The starting design was a 65-residue minibinder modelled against ribosomal protein S18-alanine N-acetyltransferase from Ruoffia.

Target sequence: MDRIRPIIDDEPLWSRSDQSFSLRLAKAEDVPLFIELENDAYKGFHAWTQQDFEHDWFRNPYCVYILVEDTTDKEVVAMISGRFLAKGAHISHLLVREKYQNQRLGSKLLDLWIRLAEIEEVPIITLEVRESNTIAQNLYYGQNFKKHGIKENYYSDNKETAFLLKREMPNA

Starting binder sequence: SQLLEELIRAIARLVERAPEKIRYRLAQAAKTGGDPEEVVASVLRELLEEIAEQIRQYREDVAEQ

Here is the predicted structure of the unmutated complex.
């Protein structure tokens, strides 16, 4: 992404109380971390395997993985990832480590993804979310995402139904 | 065109990532006694397959315009 990297590199530190966070794009050595983040955020439930993350990272030329680091110890505490195409942007994961949940990192990452979608001039943002994950659903609804369908037996770990959400971009 | 520019960028990304993929899979092969030359050959073969898929998708997108 020619336009995404400078935006991420120039993003100011995110501050809350006595903590500050920096953003960066992922690198190949981060790939093993993605499954760790998913397991931490979902307490052992996950939609993707390690092989799925490897396949996406190495074989999807449209993928974007944005990491949030705690500046104190450079621990990666949150991630948003997906793909950007001219026809739309898709969020694959929005993960926040359990210890850091309820500190608005998820909401800030979603706001960032929406800003990137505006800059890339894509017409739509899409995602899937678990039927049971009402907290994430409400976050998305608050940002003008709308449910437009379901997929039954979608999540391989527990066969949970996915809600299909979309956000139409106003200038597309 | 925007579709052609998107194709070119996608191919460039795939090529740029091939060295990373080789390094990553060589590290795994070292743990299992895998053949380094086969790792490189398989990554290059996969690269060609991915480029062909990008071209196929481009042709479909152009036909749908």
């Amino acid at each position: 992404m020619d336009r995404i990297r400078p935006i991420i590199d120039d993003e100011p530190l995110w501050s809350r109380s006595d903590q500050s966070f920096s953003l960066r794009l992922a690198k190949a050595e981060d790939v093993p971390l993605f499954i760790e983040l998913e397991n931490d955020a979902y307490k052992g439930f996950h939609a993707w395997t390690q092989q799925d993350f490897e396949h996406d990272w190495f074989r999807n030329p449209y993928c974007v993985y944005i990491l949030v680091e705690d500046t104190t110890d450079k621990e990666v505490v949150a991630m948003i990832s997906g793909r950007f195409l001219a026809k739309g942007a898709h969020i694959s994961h929005l993960l926040v480590r359990e210890k850091y949940q309820n500190q608005r990192l998820g909401s800030k990452l979603l706001d960032l993804w929406i800003r990137l979608a505006e800059i890339e001039e894509v017409p739509i943002i899409t995602l899937e979310v678990r039927e049971s994950n009402t907290i994430a659903q409400n976050l998305y609804y608050g940002q003008n995402f709308k449910k437009h369908g379901i997929k039954e037996n979608y999540y391989s770990d527990n066969k949970e139904t996915a809600f299909l959400l979309k956000r139409e971009m106003p200038n597309a | 065109s925007q579709l052609l520019e998107e194709l070119i960028r996608a191919i460039a990304r795939l090529v740029e990532r091939a060295p990373e993929k080789i390094r990553y899979r060589l590290a795994q092969a070292a743990k299992t006694g895998g053949d380094p030359e086969e790792v490189v050959a398989s990554v290059l073969r996969e690269l060609l397959e991915e480029i062909a898929e990008q071209i196929r998708q481009y042709r479909e997108d152009v036909a749908e315009q």

The binder's first helix supplied most of the interface. Its Glu6, Ala10, Arg13 and Leu14 lay along the target loop containing Pro61 and Tyr62, while its Arg17, Lys21 and Tyr24 met the target helix bearing Trp57, Phe58 and Arg59. From the second helix, binder Glu50 formed a salt bridge with target Arg59, and binder Gln54 hydrogen-bonded to target Tyr62.

All structures and outcomes described here were computed, not measured. Each candidate was made from, and compared with, the best design up to that point, called the reference. All replacements were in the binder.

## Candidate 1: Lys21 to Asn

With Lys21 changed to Asn, the binder was predicted to hold the target more tightly. Both residues rested against target Phe58, but Asn placed no positive charge beside target Arg59, which gained a salt bridge to binder Glu49. The contacts did not establish which difference mattered. Asn21 was carried forward.

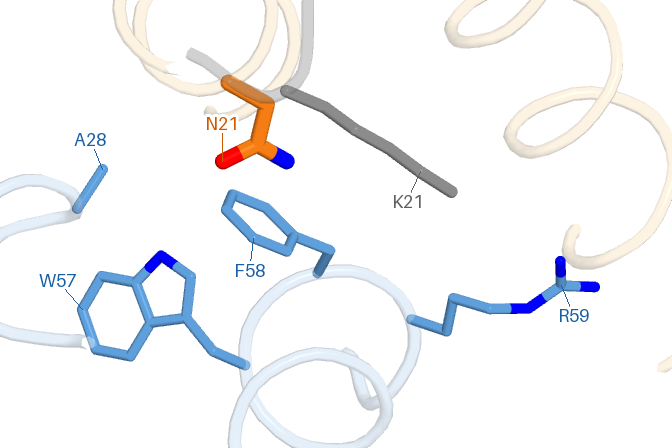
Lys21 to Asn, with the old side chain in gray, the new one in orange, and target Ala28, Trp57, Phe58 and Arg59 in blue. The close-ups each come from a single predicted structure, whose polar contacts are dashed; the text goes by what most predictions agree on, which may be fewer bonds.

## Candidate 2: Arg13 to Gln

In silico, replacing Arg13 with Gln left affinity about the same. Arg had lain against target Met1 and hydrogen-bonded to the backbone of target Pro61, whereas Gln only grazed both. Neither the charge nor that bond appeared essential. Arg13 was retained.

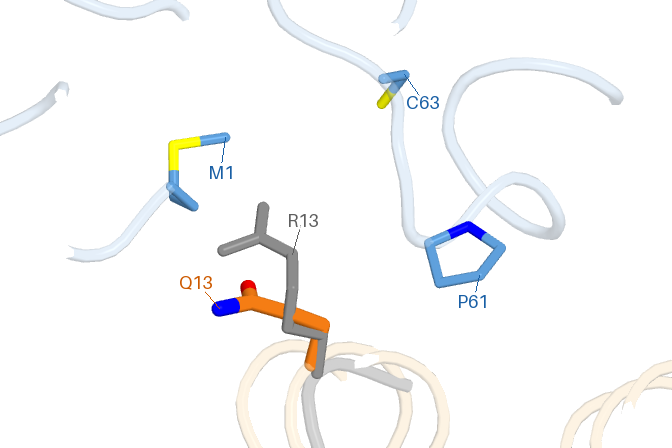
Arg13 to Gln, with target Met1, Pro61 and Cys63.

## Candidate 3: Leu14 to Glu

Following the replacement of Leu14 with Glu, predicted binding was greatly reduced. Leu had sat against target Pro61, and the variant could not be placed reliably on the target. A carboxylate is costly to remove from water and probably made a poor partner for the nonpolar proline ring. Leu14 stayed.

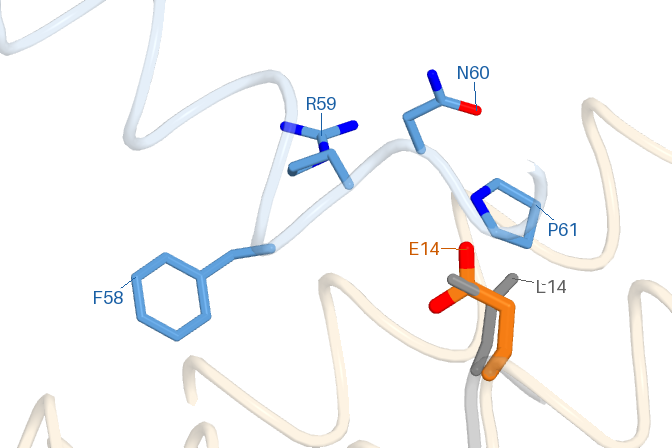
Leu14 to Glu, with target Phe58, Arg59, Asn60 and Pro61.

## Candidate 4: Positions 2, 24 and 46

The computed effect of Gln2 to Glu, Tyr24 to Leu and Glu46 to Leu together was to weaken binding sharply. In the reference, Gln2 brushed target Ala86, Tyr24 nestled among target Ala28, Pro32 and Phe58, and Glu46 lay against target Arg59. No dependable arrangement emerged for the variant. Loss of the broad aromatic ring was a plausible cause, but it could not be separated from the other changes. None was kept.

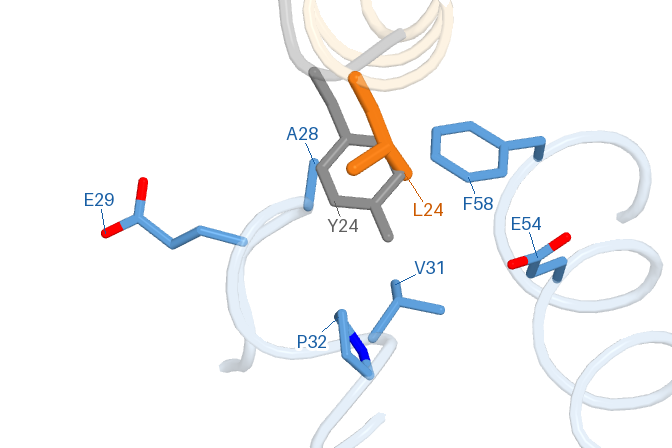
Tyr24 to Leu, with target Ala28, Val31, Pro32, Glu54 and Phe58.

## Candidate 5: Glu50 to Lys

With Glu50 changed to Lys, the binder was expected to bind more loosely. Lys still touched target Arg59 and hydrogen-bonded to its backbone, but the salt bridge was gone. A positive side chain presumably suited the neighbourhood of an arginine poorly. The reference was unchanged.

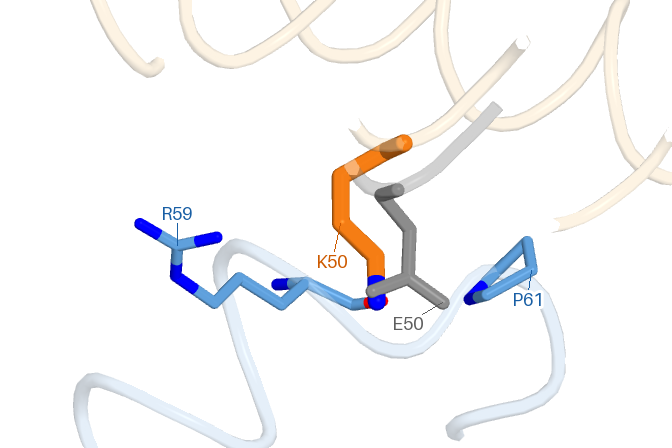
Glu50 to Lys, with target Arg59 and Pro61.

## Candidate 6: Asn21 to Arg

In the calculation, Asn21 to Arg did not appreciably alter affinity. Arg kept the contact with target Phe58 and also reached target Arg59, bringing like charges together. Binder Glu49 lost its salt bridge to that arginine, and binder Arg17 its hydrogen bond to the backbone of target Asn60. Added packing may have offset these costs, and positive charge alone did not explain the earlier difference between Lys and Asn. Asn21 remained.

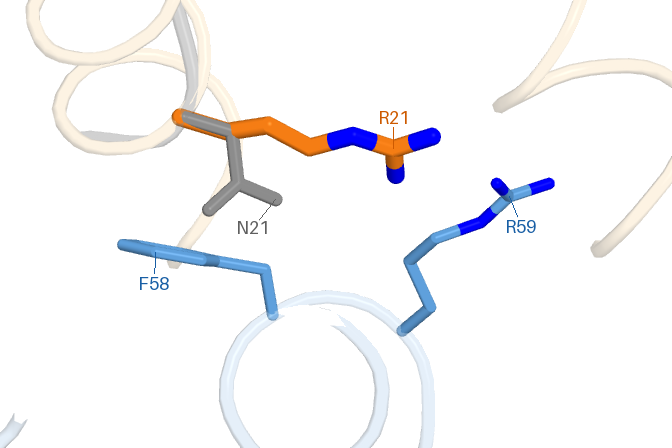
Asn21 to Arg, with target Phe58 and Arg59 and the old binder superimposed on the new pose.

## Candidate 7: Glu20 to Asp

After Glu20 was changed to Asp, modelled binding was essentially unaltered. The shorter acid kept the hydrogen bond to the backbone of target Ala28. It gave up packing against target Lys27 and Ala28, but also withdrew from the like charge of target Glu29, so loss and relief may have cancelled. Glu20 was retained.

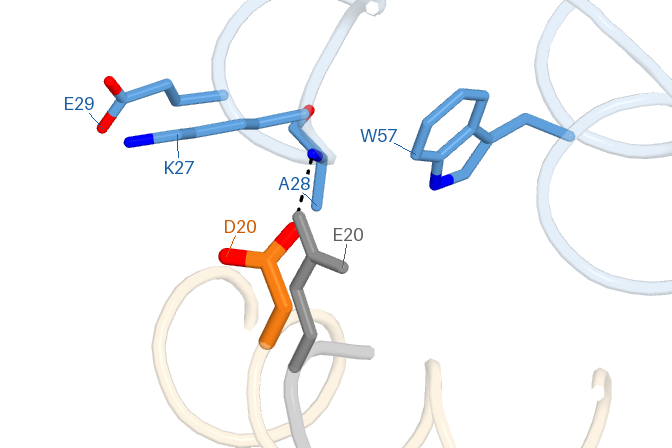
Glu20 to Asp, with target Lys27, Ala28, Glu29 and Trp57.

## Candidate 8: Glu50 to Ala

Relative to the reference, Glu50 to Ala improved predicted binding. Ala stayed in contact with target Arg59 without a salt bridge, and binder Arg25 came to rest on target Phe58. The long glutamate may have fitted this space awkwardly enough to outweigh its favorable charge. Ala50 was carried forward.

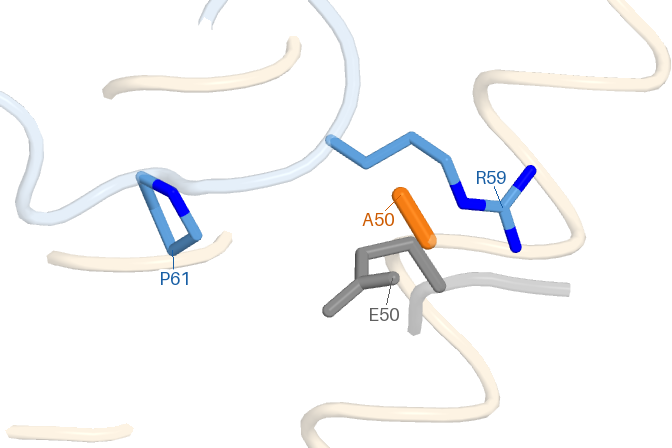
Glu50 to Ala, with target Arg59 and Pro61.

## Candidate 9: Gln54 to Arg

With Gln54 changed to Arg, the binder was predicted to bind much like the reference. Contact with target Pro61 persisted, while a hydrogen bond to target Tyr62 gave way to packing against that residue, apparently an even exchange. The replacement was not kept.

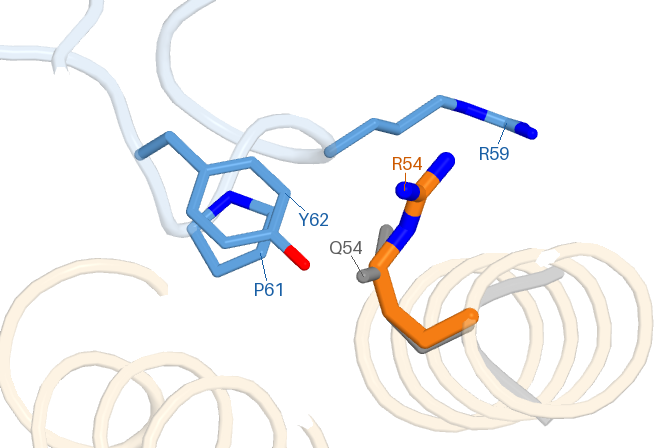
Gln54 to Arg, with target Arg59, Pro61 and Tyr62.

## Candidate 10: Ala10 to Met

In silico, Ala10 to Met lowered affinity. Met touched target Pro61 and Tyr62 as Ala had, but binder Leu14 lost contact with target Arg59. The larger side chain may have propped the helix away from a surface that a methyl group let it approach closely. Ala10 stayed.

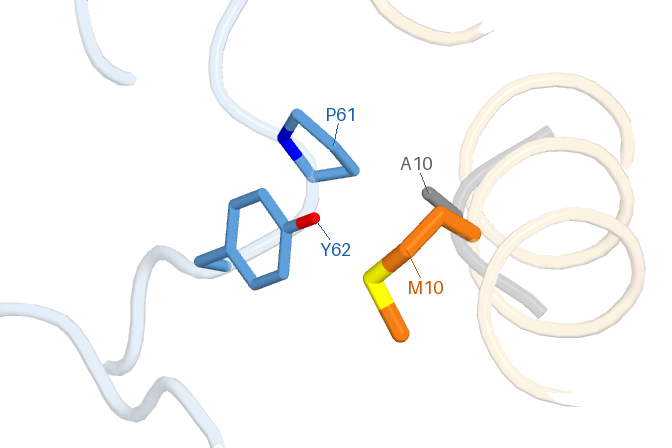
Ala10 to Met, with target Pro61 and Tyr62.

## Candidate 11: Glu6 to Phe

Following the change of Glu6 to Phe, computed binding was reduced. Glu had only skimmed target Tyr62 and Ala86, whereas Phe pressed against both and against target Leu85. The more extensive contact did not explain the decline. Glu6 was retained.

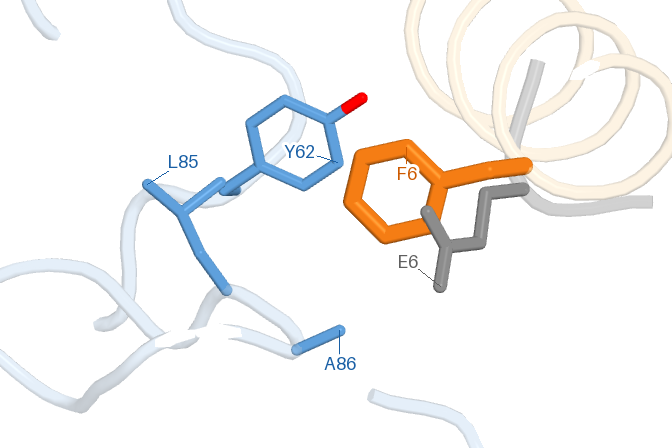
Glu6 to Phe, with target Tyr62, Leu85 and Ala86.

## Candidate 12: Ala50 to Asp

The predicted effect of Ala50 to Asp was a large improvement in binding. Asp restored the salt bridge to target Arg59 with a side chain one methylene shorter than Glu, probably supplying the charge at a better distance. Binder Glu6 gained contact with target Tyr62 and a hydrogen bond to the backbone of target Ala86, and binder Tyr24 reached target Val31. Binder Arg17, Glu20 and Asn21 gave up hydrogen bonds, suggesting that the first helix had resettled. Asp50 was carried forward.

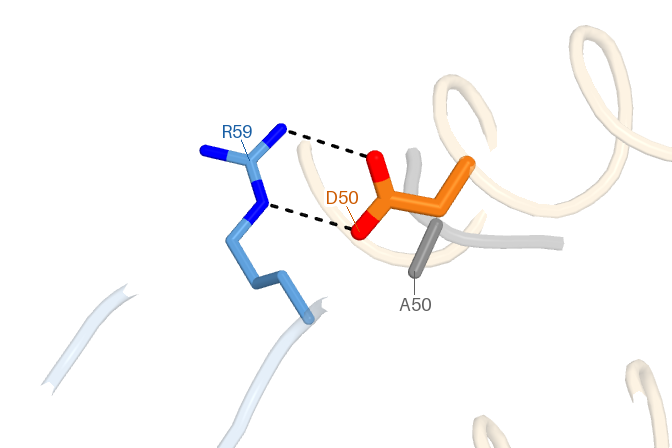
Ala50 to Asp, with target Arg59.

## Candidate 13: Arg23 to Tyr

With Arg23 changed to Tyr, the binder was expected to hold the target about as well as before. Arg had made only glancing contact with target Glu29, and Tyr found no consistent partner, as would fit a position at the margin of the interface. Arg23 remained.

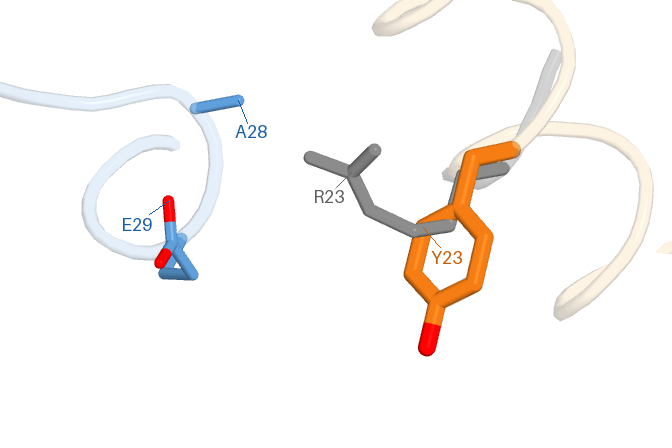
Arg23 to Tyr, with target Ala28 and Glu29.

## Candidate 14: Asn21 to Ile

In the calculation, Asn21 to Ile lowered affinity greatly. Ile still met target Phe58, but binder Leu14 parted from target Arg59, and binder Tyr24 lost its contact with target Val31 and its hydrogen bond to target Glu54. Binder Arg17 and Glu20 regained bonds to the target backbone, with Glu20 again near the like charge of target Glu29. Ile branches close to the main chain, unlike Lys, Asn or Arg, and may have shifted the helix. Asn21 stayed.

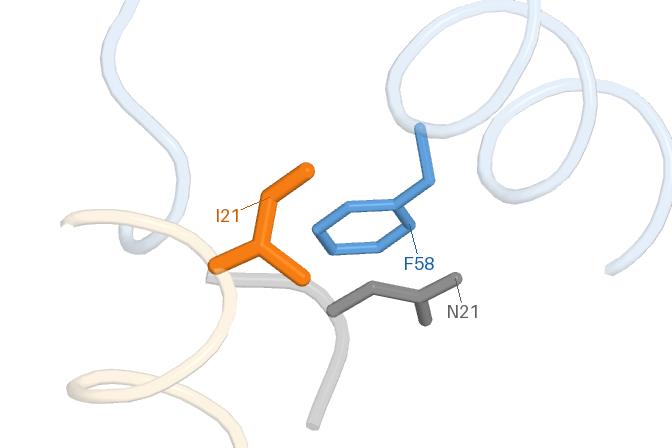
Asn21 to Ile, with target Phe58.

## Candidate 15: Positions 2, 13 and 54

Following Gln2 to Arg, Arg13 to Val and Gln54 to Ala together, predicted binding was enhanced. Where Gln2 had scarcely reached target Ala86, Arg2 lay against it and hydrogen-bonded to the backbone of target Glu120 and Glu121. Val13 kept the contact with target Pro61 but not the bond to the backbone of target Cys63. Ala54 lost the hydrogen bond and most of the contact with target Tyr62, while binder Glu6 newly touched target Leu85. No single replacement could be credited, and all three were carried forward.

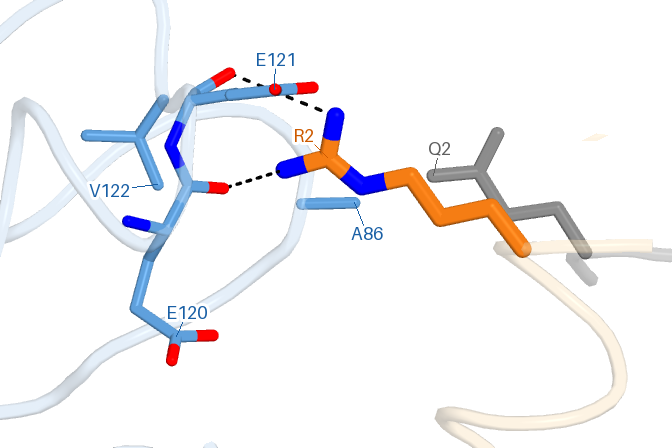
Gln2 to Arg, with target Ala86, Glu120, Glu121 and Val122.

## Candidate 16: Asp50 to Ala

Relative to the reference, Asp50 to Ala sharply reduced modelled binding. Ala still touched target Arg59 but could not pair with its charge. Binder Arg17 also lost its packing against target Trp57, and binder Tyr24 its hydrogen bond to target Gln50. This reversal of candidate 12 supported the value of a short acid here. Asp50 was retained.

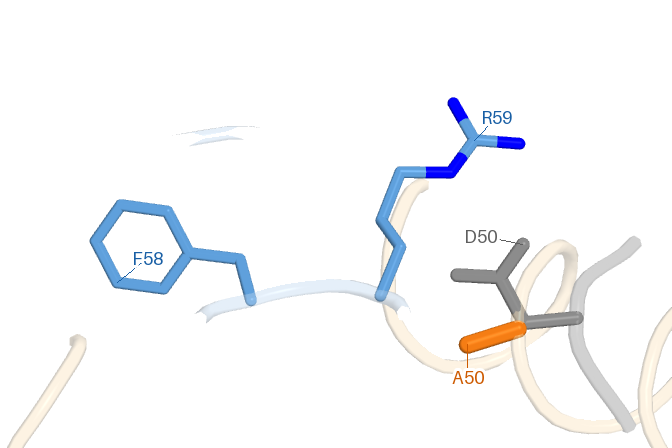
Asp50 to Ala, with target Phe58 and Arg59.

## Candidate 17: Val13 to Gly

With Val13 changed to Gly, the binder was predicted to bind far more loosely. The contact with target Pro61 disappeared, and binder Tyr24 lost touch with target Val31, although binder Arg17 gained a bond to the backbone of target Asn60. Since Gln had been tolerated here with little contact, glycine's tendency to destabilize helices probably contributed alongside the lost packing. Val13 remained.

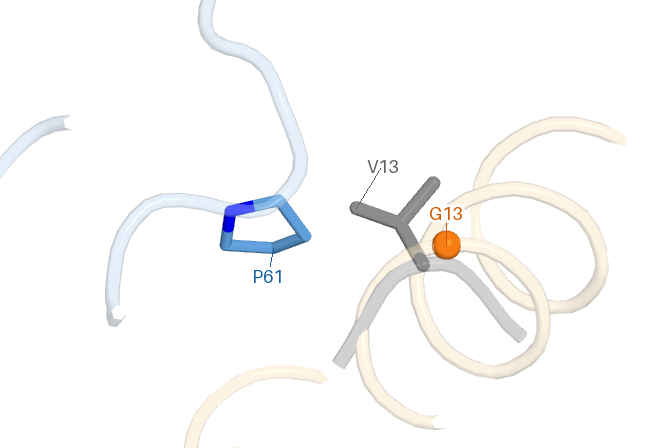
Val13 to Gly, with target Pro61.

## Candidate 18: Glu6 to Leu

In silico, Glu6 to Leu made little difference to affinity. Leu still touched target Ala86 but lost the bond to its backbone and the contacts with target Tyr62 and Leu85. Binder Arg2 exchanged its earlier contacts for a salt bridge with target Glu120 and a place against the like-charged target Arg3, a rearrangement that may have compensated. Glu6 stayed.

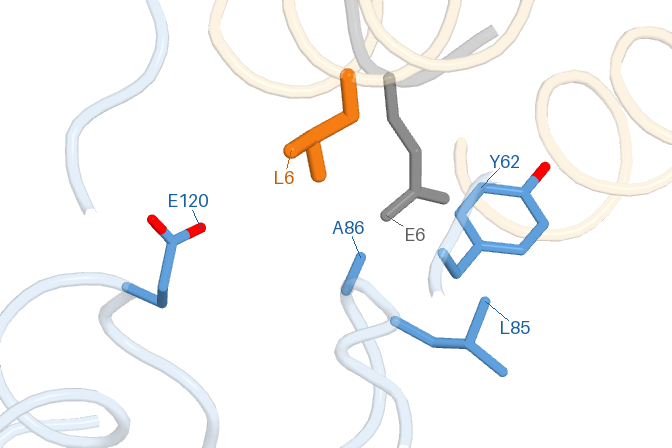
Glu6 to Leu, with target Tyr62, Leu85, Ala86 and Glu120.

## Candidate 19: Positions 17, 46 and 64

After Arg17 to Glu, Glu46 to Leu and Glu64 to Ile were combined, computed binding was greatly reduced. Arg17 had rested on target Trp57 and hydrogen-bonded to its backbone, Glu46 had formed a salt bridge with target Arg59, and Glu64 had no lasting target contact. The variant's placement was uncertain. The changes at positions 17 and 46 were the likelier causes, but neither was tested alone. None of the three was kept.

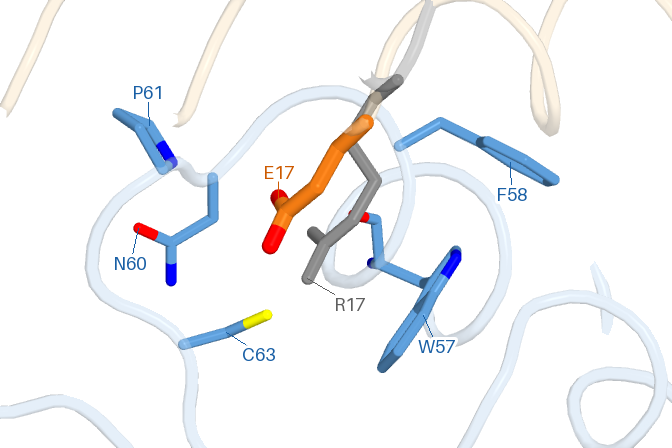
Arg17 to Glu, with target Trp57, Phe58, Asn60, Pro61 and Cys63 and the variant superimposed on the earlier design's pose.

## The final design

The best design was candidate 15, which differed from the start by Gln2 to Arg, Arg13 to Val, Lys21 to Asn, Glu50 to Asp and Gln54 to Ala. Its interface was modelled with confidence, and it was predicted to bind far better than the starting design.

Final binder sequence: SRLLEELIRAIAVLVERAPENIRYRLAQAAKTGGDPEEVVASVLRELLEDIAEAIRQYREDVAEQ

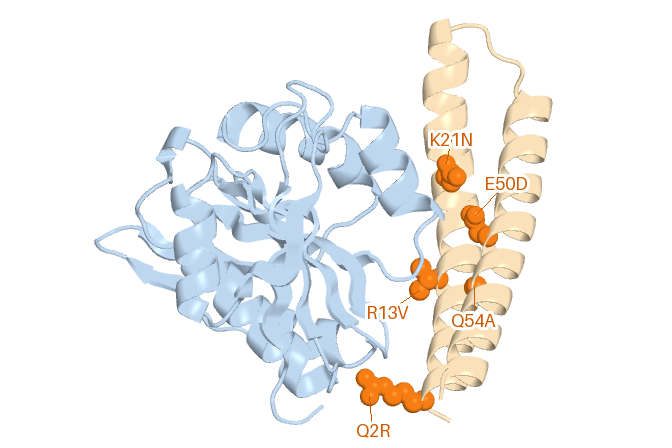
The final complex, with the target in pale blue, the binder in pale orange, and side chains that differ from the start as orange spheres.

The predictions favored a binder that laid one helix along target Trp57 through Tyr62 and offered acids from the other to target Arg59. Binder Glu46, Glu49 and Asp50 all paired with that arginine. At position 50, length appeared to matter as well as charge: Asp did best, followed by Ala, Glu and then Lys.

Facing target Pro61, the predictions favored a small residue at binder position 10, nonpolar Leu at 14, and a residue other than Gly at 13. Beside target Phe58, Asn served at binder position 21, with Arg comparable. Binder Arg2, Arg17 and Tyr24 contributed hydrogen bonds and packing, although, like Glu46, they were changed only in combination. Binder positions 20, 23 and 54 tolerated the single replacements tried, and position 6 accepted Leu. The choices to avoid in the binder, according to the predictions, were Phe at 6, added bulk at 10, Gly at 13, an acid at 14, Ile at 21 and a positive charge at 50.